# Designing a nanobody against LOB domain-containing protein 3

The target is LOB domain-containing protein 3, from Pentapetalae: MGLQSVSRGRTHQPCAACRMLRRRCDSSCILAPYFPCDEMDKFAKVHNVFGASNVIKMIQIVEERNREDAVKALVYEATARIRDPVYGSTGAICQLQKMVQELKMQL

The starting nanobody, numbered sequentially like the target: QVQLVESGGGLVQAGGSLRLSCAASGFTVSDSVLGWYRQAPGKEREFVAAILVGGGSTYYADSVKGRFTISRDNAKNTVYLQMNSLKPEDTAVYYCAVAQDSGDSSYTGKIYWGQGTQVTVSS

Computed backbone of the complex, before any changes:
Amino acid sequence: MGLQSVSRGRTHQPCAACRMLRRRCDSSCILAPYFPCDEMDKFAKVHNVFGASNVIKMIQIVEERNREDAVKALVYEATARIRDPVYGSTGAICQLQKMVQELKMQL
Amino acid sequence: QVQLVESGGGLVQAGGSLRLSCAASGFTVSDSVLGWYRQAPGKEREFVAAILVGGGSTYYADSVKGRFTISRDNAKNTVYLQMNSLKPEDTAVYYCAVAQDSGDSSYTGKIYWGQGTQVTVSS
């Protein structure tokens, strides 16, 4: 407690998205509900694959009650795309997963 | 220049089906987030469906889930809204919308709208 700030107290910390984008994060941040400050890897994945503008536009165009599910779907898709190149360069398990993914893309 | 042209609207009886098309030019639909909205007379524009970039995950308003399907054809650069089991409360002008990436420096995109196509569902 005394060695670090806790964002749920009196100090607001930027969400993972705003921290990575190096922008101010205030109470109206549209990204904060879906990319809390302790989930940097989550935002990094969707940012890498889709770009911040597309993530923001997805959240803007989708109705608020559906936004969490839309973000989860983007994270899942981004994770799959990143895993495909990584797994193709490592081990037998990664090679099998890459082969399955390639066959699905041919369908 | 971004352009969206909706078509396929018309008069249909309750329980019927229509397929709306949104032909896009000036951008590639596979690289974009697209959606359908509708506006009934005297009401605010409301969300109907969205299709995300990449693998094409889809999202629907509760009022249309199970009845409407959004899809795209990347070869034709076109987005569709298949509307089944239509009800009189589905009567509205239907708008296609796209979010475009205007660049990373501002992290703001632009939303472009079509001119709309009228759907009228009679009882």

All structures and outcomes here are computed predictions, untested by experiment.

## 1. Serine 57 to valine

The binder's Ser57, in CDR2, only grazes target Glu77. Adding valine here should make predicted binding much tighter. Val57 packs against target Phe50, Leu74 and Glu77, and this largely nonpolar patch probably suits branched hydrocarbon better than a hydroxyl. This design becomes the reference for comparison.

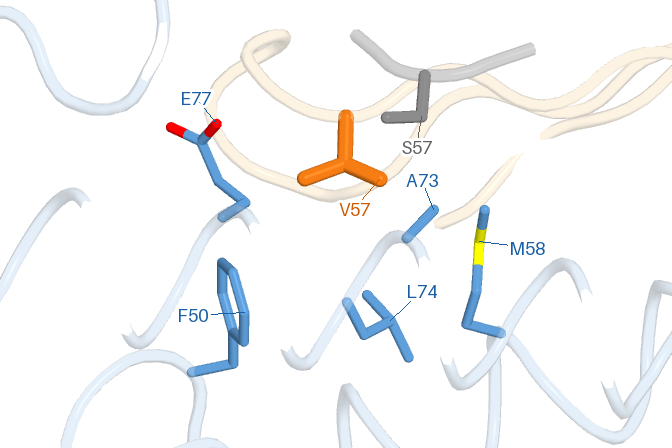
Serine 57 (gray) to valine (orange), with target Phe50, Leu74 and Glu77 in blue. Each close-up shows one of several predicted models, with close polar atoms joined by dashes; the text goes by what most predictions agree on, which may be fewer bonds.

## 2. Alanine 50 to serine, tyrosine 107 to arginine

Ala50 in CDR2 lightly touches target Met58, Ile61 and Val62; Tyr107 in CDR3 rests on target Leu21, Ala52, Ser53 and Ile56. Predicted affinity after both replacements probably stands below the reference's. Ser50 packs on Met58, while Arg107 loses the tyrosine's contacts and approaches target Arg23. Charge repulsion may contribute, though neither replacement is tested alone.

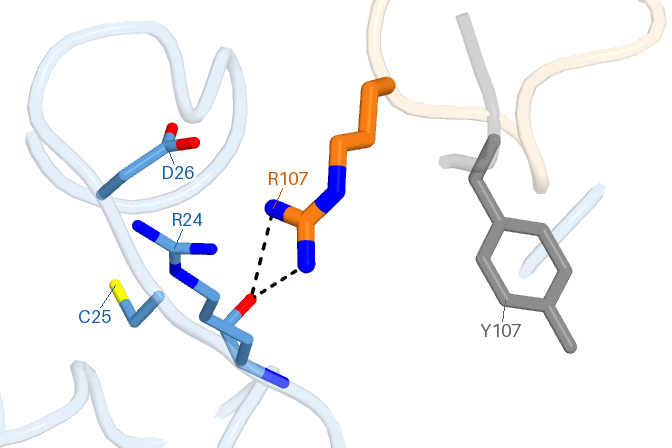
Tyrosine 107 to arginine near target Arg24, Cys25 and Asp26, with the old binder laid onto the new pose.

## 3. Alanine 99 to glutamine

Ala99 in CDR3 lies against target Lys57 and Ile61. Should it become glutamine, recognition of the target is expected to deteriorate. Gln99 hydrogen-bonds to target Gln60 but leaves Ile61, as does the binder's Ile111. The new polar contact apparently fails to repay the lost nonpolar packing.

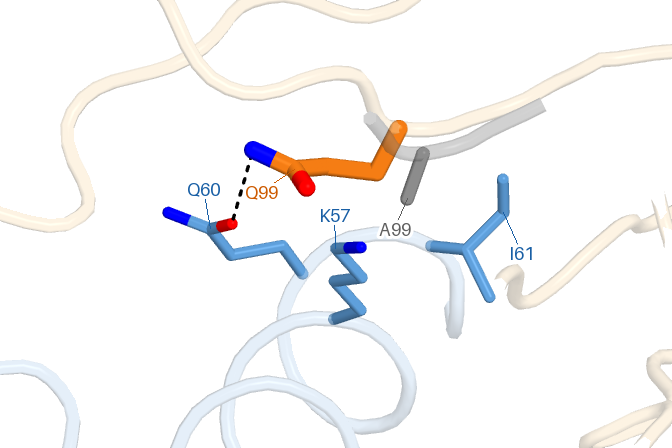
Alanine 99 to glutamine, with target Lys57, Gln60 and Ile61.

## 4. Aspartate 101 to tryptophan

Asp101 in CDR3 sits against target Lys57. Putting tryptophan here should make computed binding far weaker. The binder shifts: Trp101 reaches target Val49, Phe50, Met58 and Arg81, while the binder's Tyr107 loses much of its packing. The large ring seems to find its hydrophobic partners at the expense of the original fit.

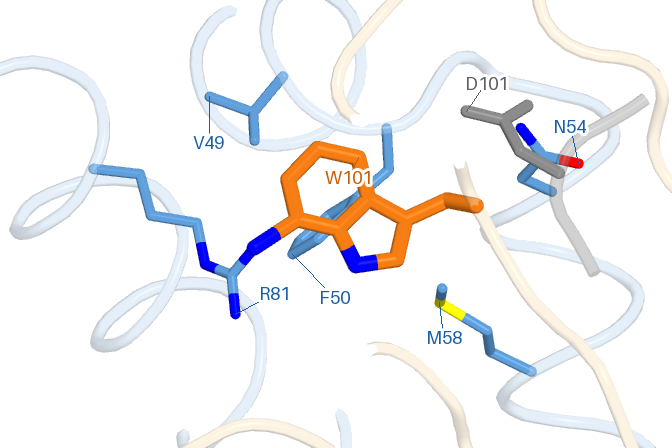
Aspartate 101 to tryptophan, with target Val49, Phe50, Met58 and Arg81 and the old binder laid onto the new pose.

## 5. Glycine 56 to leucine, tyrosine 59 to phenylalanine

In CDR2, Gly56 brushes target Arg81, and Tyr59 covers target Val62, Asn66, Asp69 and Ala70, hydrogen-bonding to Asn66's backbone. Predicted affinity after these replacements stands about level with the reference's. Leu56 reaches target Phe50, and Phe59 keeps the packing without the hydrogen bond. The hydroxyl may be dispensable, or a gain may offset a loss. Neither replacement is kept.

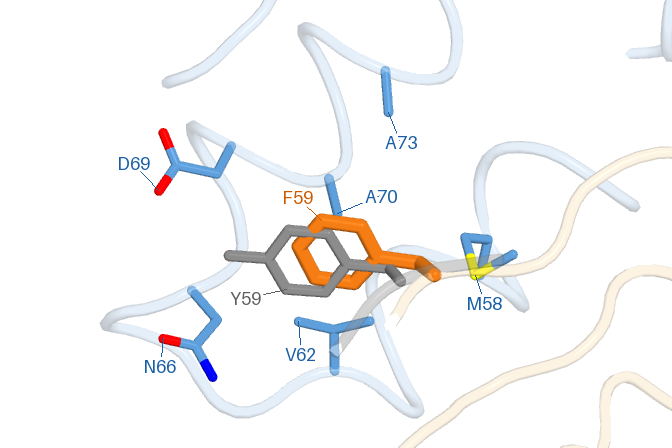
Tyrosine 59 to phenylalanine, with target Val62, Asn66, Asp69 and Ala70.

## 6. Isoleucine 111 to phenylalanine

Ile111 in CDR3 contacts target Ile61. Should phenylalanine take its place, modelled recognition will deteriorate. Phe111 still touches Ile61, so the larger ring finds no new partner. The binder's Tyr107 loses target Leu21, but the contacts offer no clear explanation.

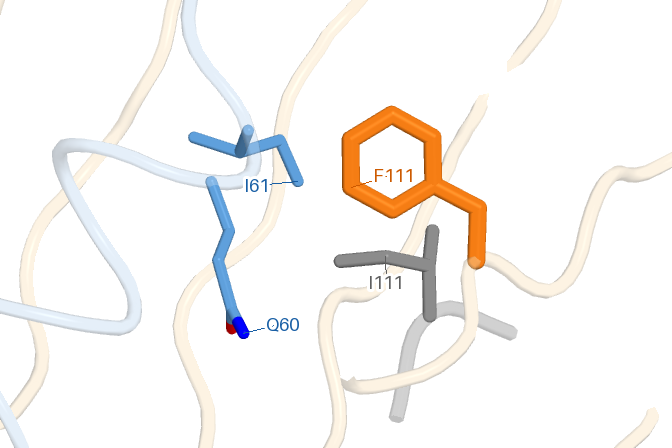
Isoleucine 111 to phenylalanine, with target Gln60 and Ile61.

## 7. Glycine 35 to arginine

Gly35 in CDR1 just reaches target Ile61. Adding arginine should make predicted binding much weaker. No reliable arrangement of the complex emerges. Plausibly, the glycine leaves room for Ile61, and a long, charged side chain would crowd it.

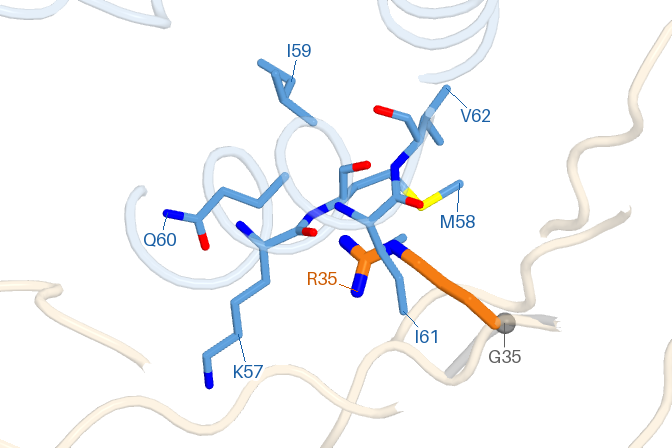
Glycine 35 to arginine near target Ile61 and its neighbors, with the variant laid onto the earlier pose.

## 8. Alanine 50 to isoleucine

The binder's Ala50 sits at the edge of contact with target Met58, Ile61 and Val62. Computed affinity after the change to isoleucine stands far below the reference's, and the binder's placement becomes uncertain. Isoleucine matches these neighbors chemically, so size is the likelier problem: a light contact need not mean spare room.

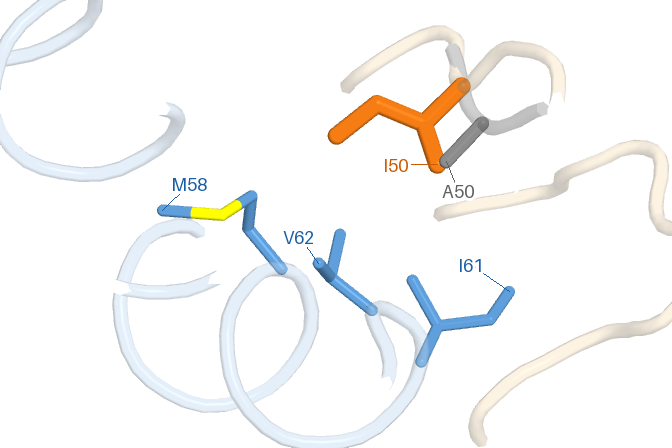
Alanine 50 to isoleucine, with target Met58, Ile61 and Val62.

## 9. Alanine 99 to valine, tyrosine 107 to isoleucine

In CDR3, Ala99 touches target Lys57 and Ile61, and Tyr107 touches target Leu21, Ala52, Ser53 and Ile56. Should both replacements be made, recognition is predicted to improve. Val99 adds target Gln60 and, unlike glutamine, retains Ile61. Ile107 packs on target Arg23 and Ile56, and the binder's Phe47 gains Ile61 as its Ile111 lets go. Compact nonpolar side chains seem to fit well, though the credit cannot be divided. The pair enters the reference.

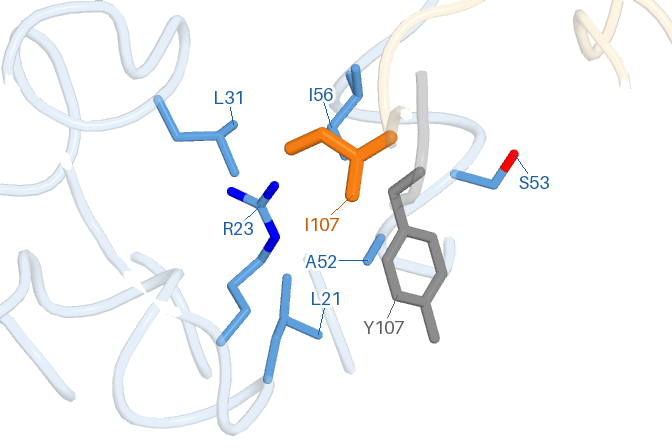
Tyrosine 107 to isoleucine, with target Leu21, Arg23, Ala52, Ser53 and Ile56.

## 10. Valine 99 to threonine, aspartate 101 to asparagine

The binder's Val99 packs on target Lys57, Gln60 and Ile61, and its Asp101 now forms a salt bridge with Lys57. Adding threonine and asparagine should make modelled binding weaker. Both hydrogen-bond to Gln60, but the salt bridge and position 99's contact with Ile61 disappear. The shapes barely change, which suggests that the lost charge, the lost nonpolar surface or both matter.

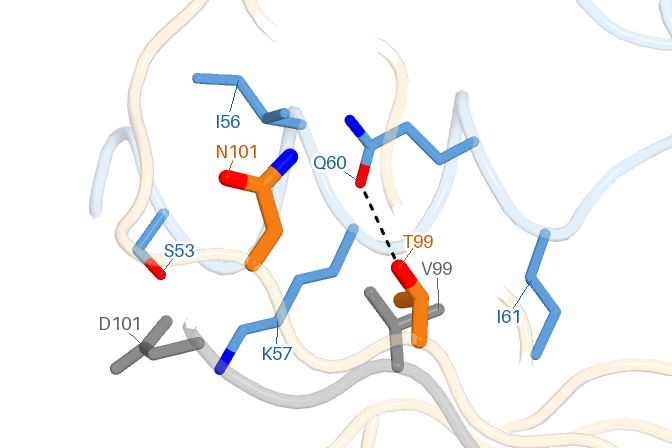
Valine 99 to threonine and aspartate 101 to asparagine, with target Lys57, Gln60 and Ile61.

## 11. Tyrosine 59 to leucine, glycine 109 to proline

The binder's Tyr59 spans target Val62, Asn66, Asp69 and Ala70, while Gly109 in CDR3 makes a backbone hydrogen bond to target Gln60. Expected affinity after these replacements stands below the reference's. Leu59 loses Asn66. Pro109 keeps a backbone bond and packs on target Lys57 and Gln60, but the binder's Val99 and Ile107 each lose a contact. Either the missing ring or a stiffer loop could be responsible.

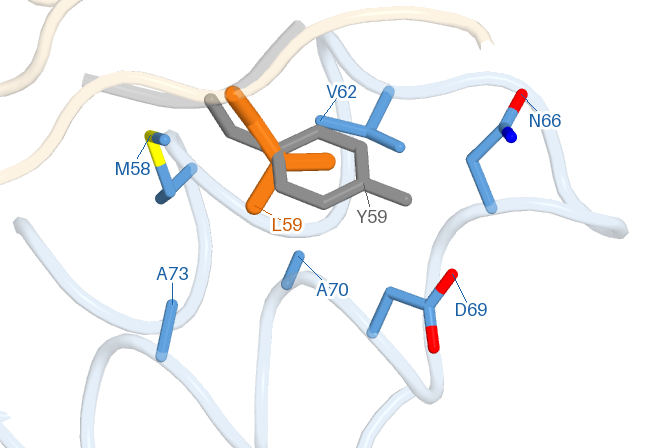
Tyrosine 59 to leucine, with target Val62, Asn66, Asp69 and Ala70.

## 12. Valine 53 to histidine, valine 99 to glutamine

Val53 in CDR2 rests on target Asn54, and Val99 in CDR3 on target Lys57, Gln60 and Ile61. Should both be replaced, predicted recognition will deteriorate sharply. No dependable pose is found. Gln99 was already unfavorable in design 3, so the histidine's share is unknown.

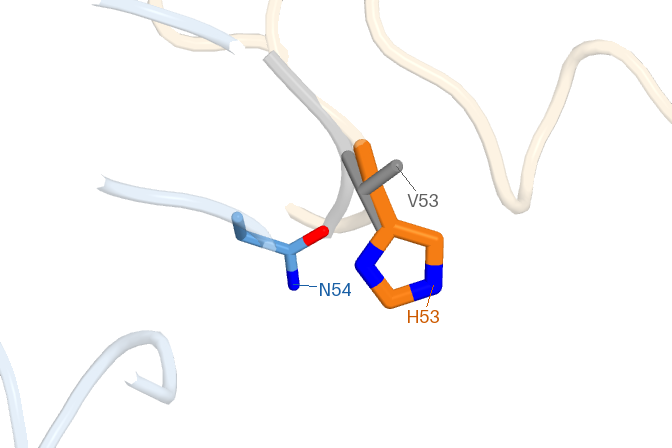
Valine 53 to histidine beside target Asn54, with the variant laid onto the earlier pose.

## 13. Glycine 109 to glutamine

The binder's Gly109 hydrogen-bonds to target Gln60 through its backbone. Adding glutamine should make computed binding weaker. Gln109 packs on target Ile56, Lys57 and Gln60, but the backbone bond goes, and the binder's Ile107 and Thr108 lose Ile56 and Gln60 respectively. Together with design 11, this suggests that a side chain here unsettles its neighbors.

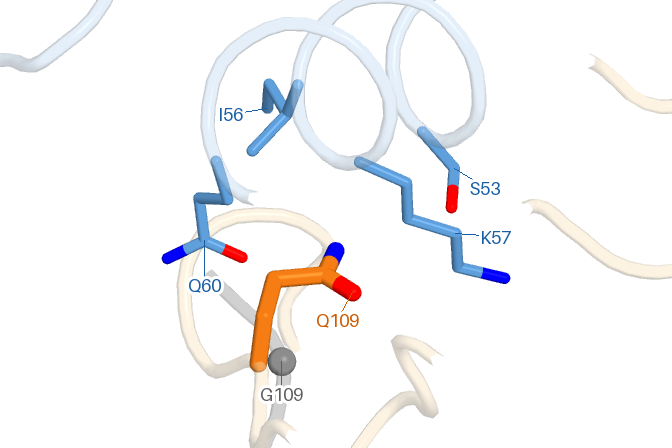
Glycine 109 to glutamine, with target Ile56, Lys57 and Gln60.

## 14. Glycine 55 to tyrosine

Gly55 in CDR2 makes only slight contact with target Arg81. Predicted affinity after the change to tyrosine stands above the reference's. Tyr55 packs on target Phe50 and hydrogen-bonds to Arg81 through its backbone, while the binder's Tyr59 gains a hydrogen bond to target Asp69. This glycine apparently has open space beside it, letting a ring cover more of Phe50. The design becomes the reference.

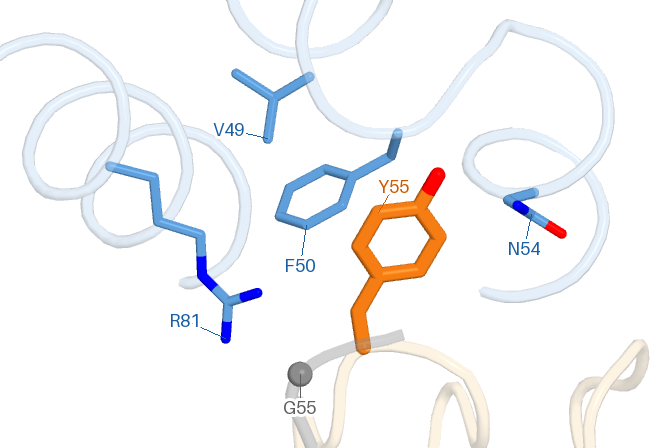
Glycine 55 to tyrosine, with target Phe50 and Arg81.

## 15. Valine 33 to proline

Val33 in CDR1 packs against target Lys57, Met58 and Ile61. Should it become proline, recognition is expected to deteriorate greatly. Pro33 loses Ile61, the binder's Leu52 trades target Phe50 and Asn54 for Leu74, and its Tyr59 loses the bond to target Asp69. Proline's constrained backbone may distort the center of the interface.

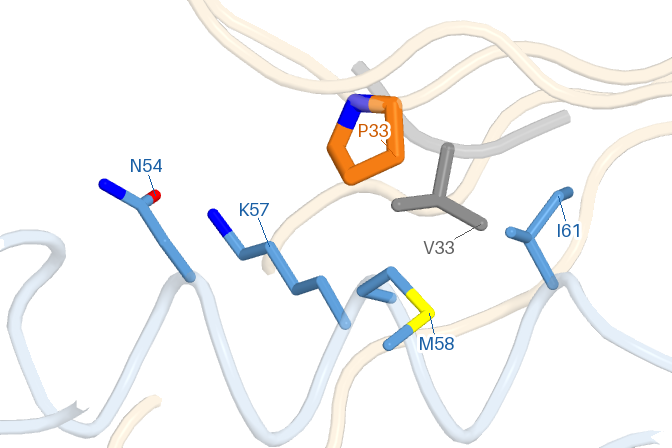
Valine 33 to proline, with target Lys57, Met58 and Ile61.

## 16. Isoleucine 107 to valine

Ile107 in CDR3 touches target Arg23 and Ile56. Putting valine here should leave predicted binding about the same. Val107 makes no persistent contact with the target, suggesting that this packing contributes little. Isoleucine stays.

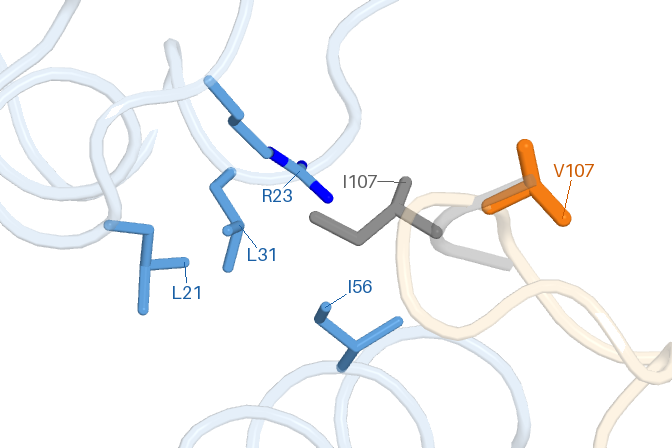
Isoleucine 107 to valine, with target Arg23 and Ile56.

## What this target wants from a binder

The best overall is design 14, which carries Tyr55, Val57, Val99 and Ile107 and is predicted to bind far better than the start: QVQLVESGGGLVQAGGSLRLSCAASGFTVSDSVLGWYRQAPGKEREFVAAILVGYGVTYYADSVKGRFTISRDNAKNTVYLQMNSLKPEDTAVYYCAVVQDSGDSSITGKIYWGQGTQVTVSS

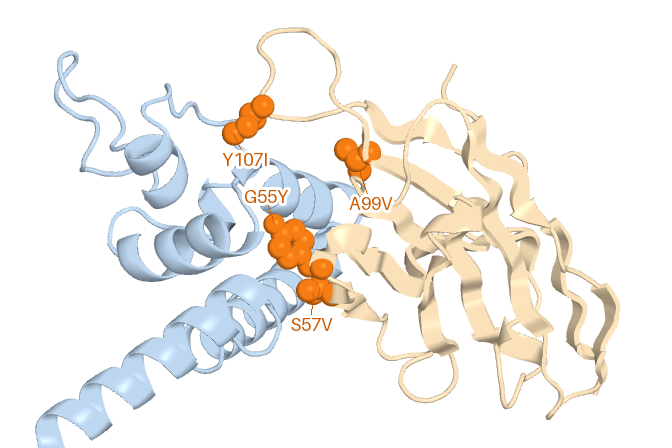
The final complex, with the target pale blue, the binder pale orange and the replaced side chains as orange spheres.

The predictions favor nonpolar cover for two target patches. Around target Phe50, the binder's Leu52 is joined by an aromatic ring at 55 and a compact valine at 57, each beneficial as a single replacement. Around target Lys57, Met58 and Ile61, they favor valines at binder positions 33 and 99, with little bulk at 35 and 50.

They also favor keeping the binder's Asp101 opposite target Lys57, Gly109 beside target Gln60, and an aromatic ring at 59 over target Val62 and Ala70, though the evidence at 59 comes from paired replacements. Framework Tyr37 and Phe47 hold the target's Ile61 to Glu63 stretch but were never varied. Binder position 107 accepts isoleucine or valine.

In the binder, the predictions argue against crowding positions 35 and 50, large rings at 101 and 111, proline at 33, polar side chains at 99 and, less certainly, a positive charge at 107 near target Arg23. New contacts often fail to help when existing ones are lost in exchange.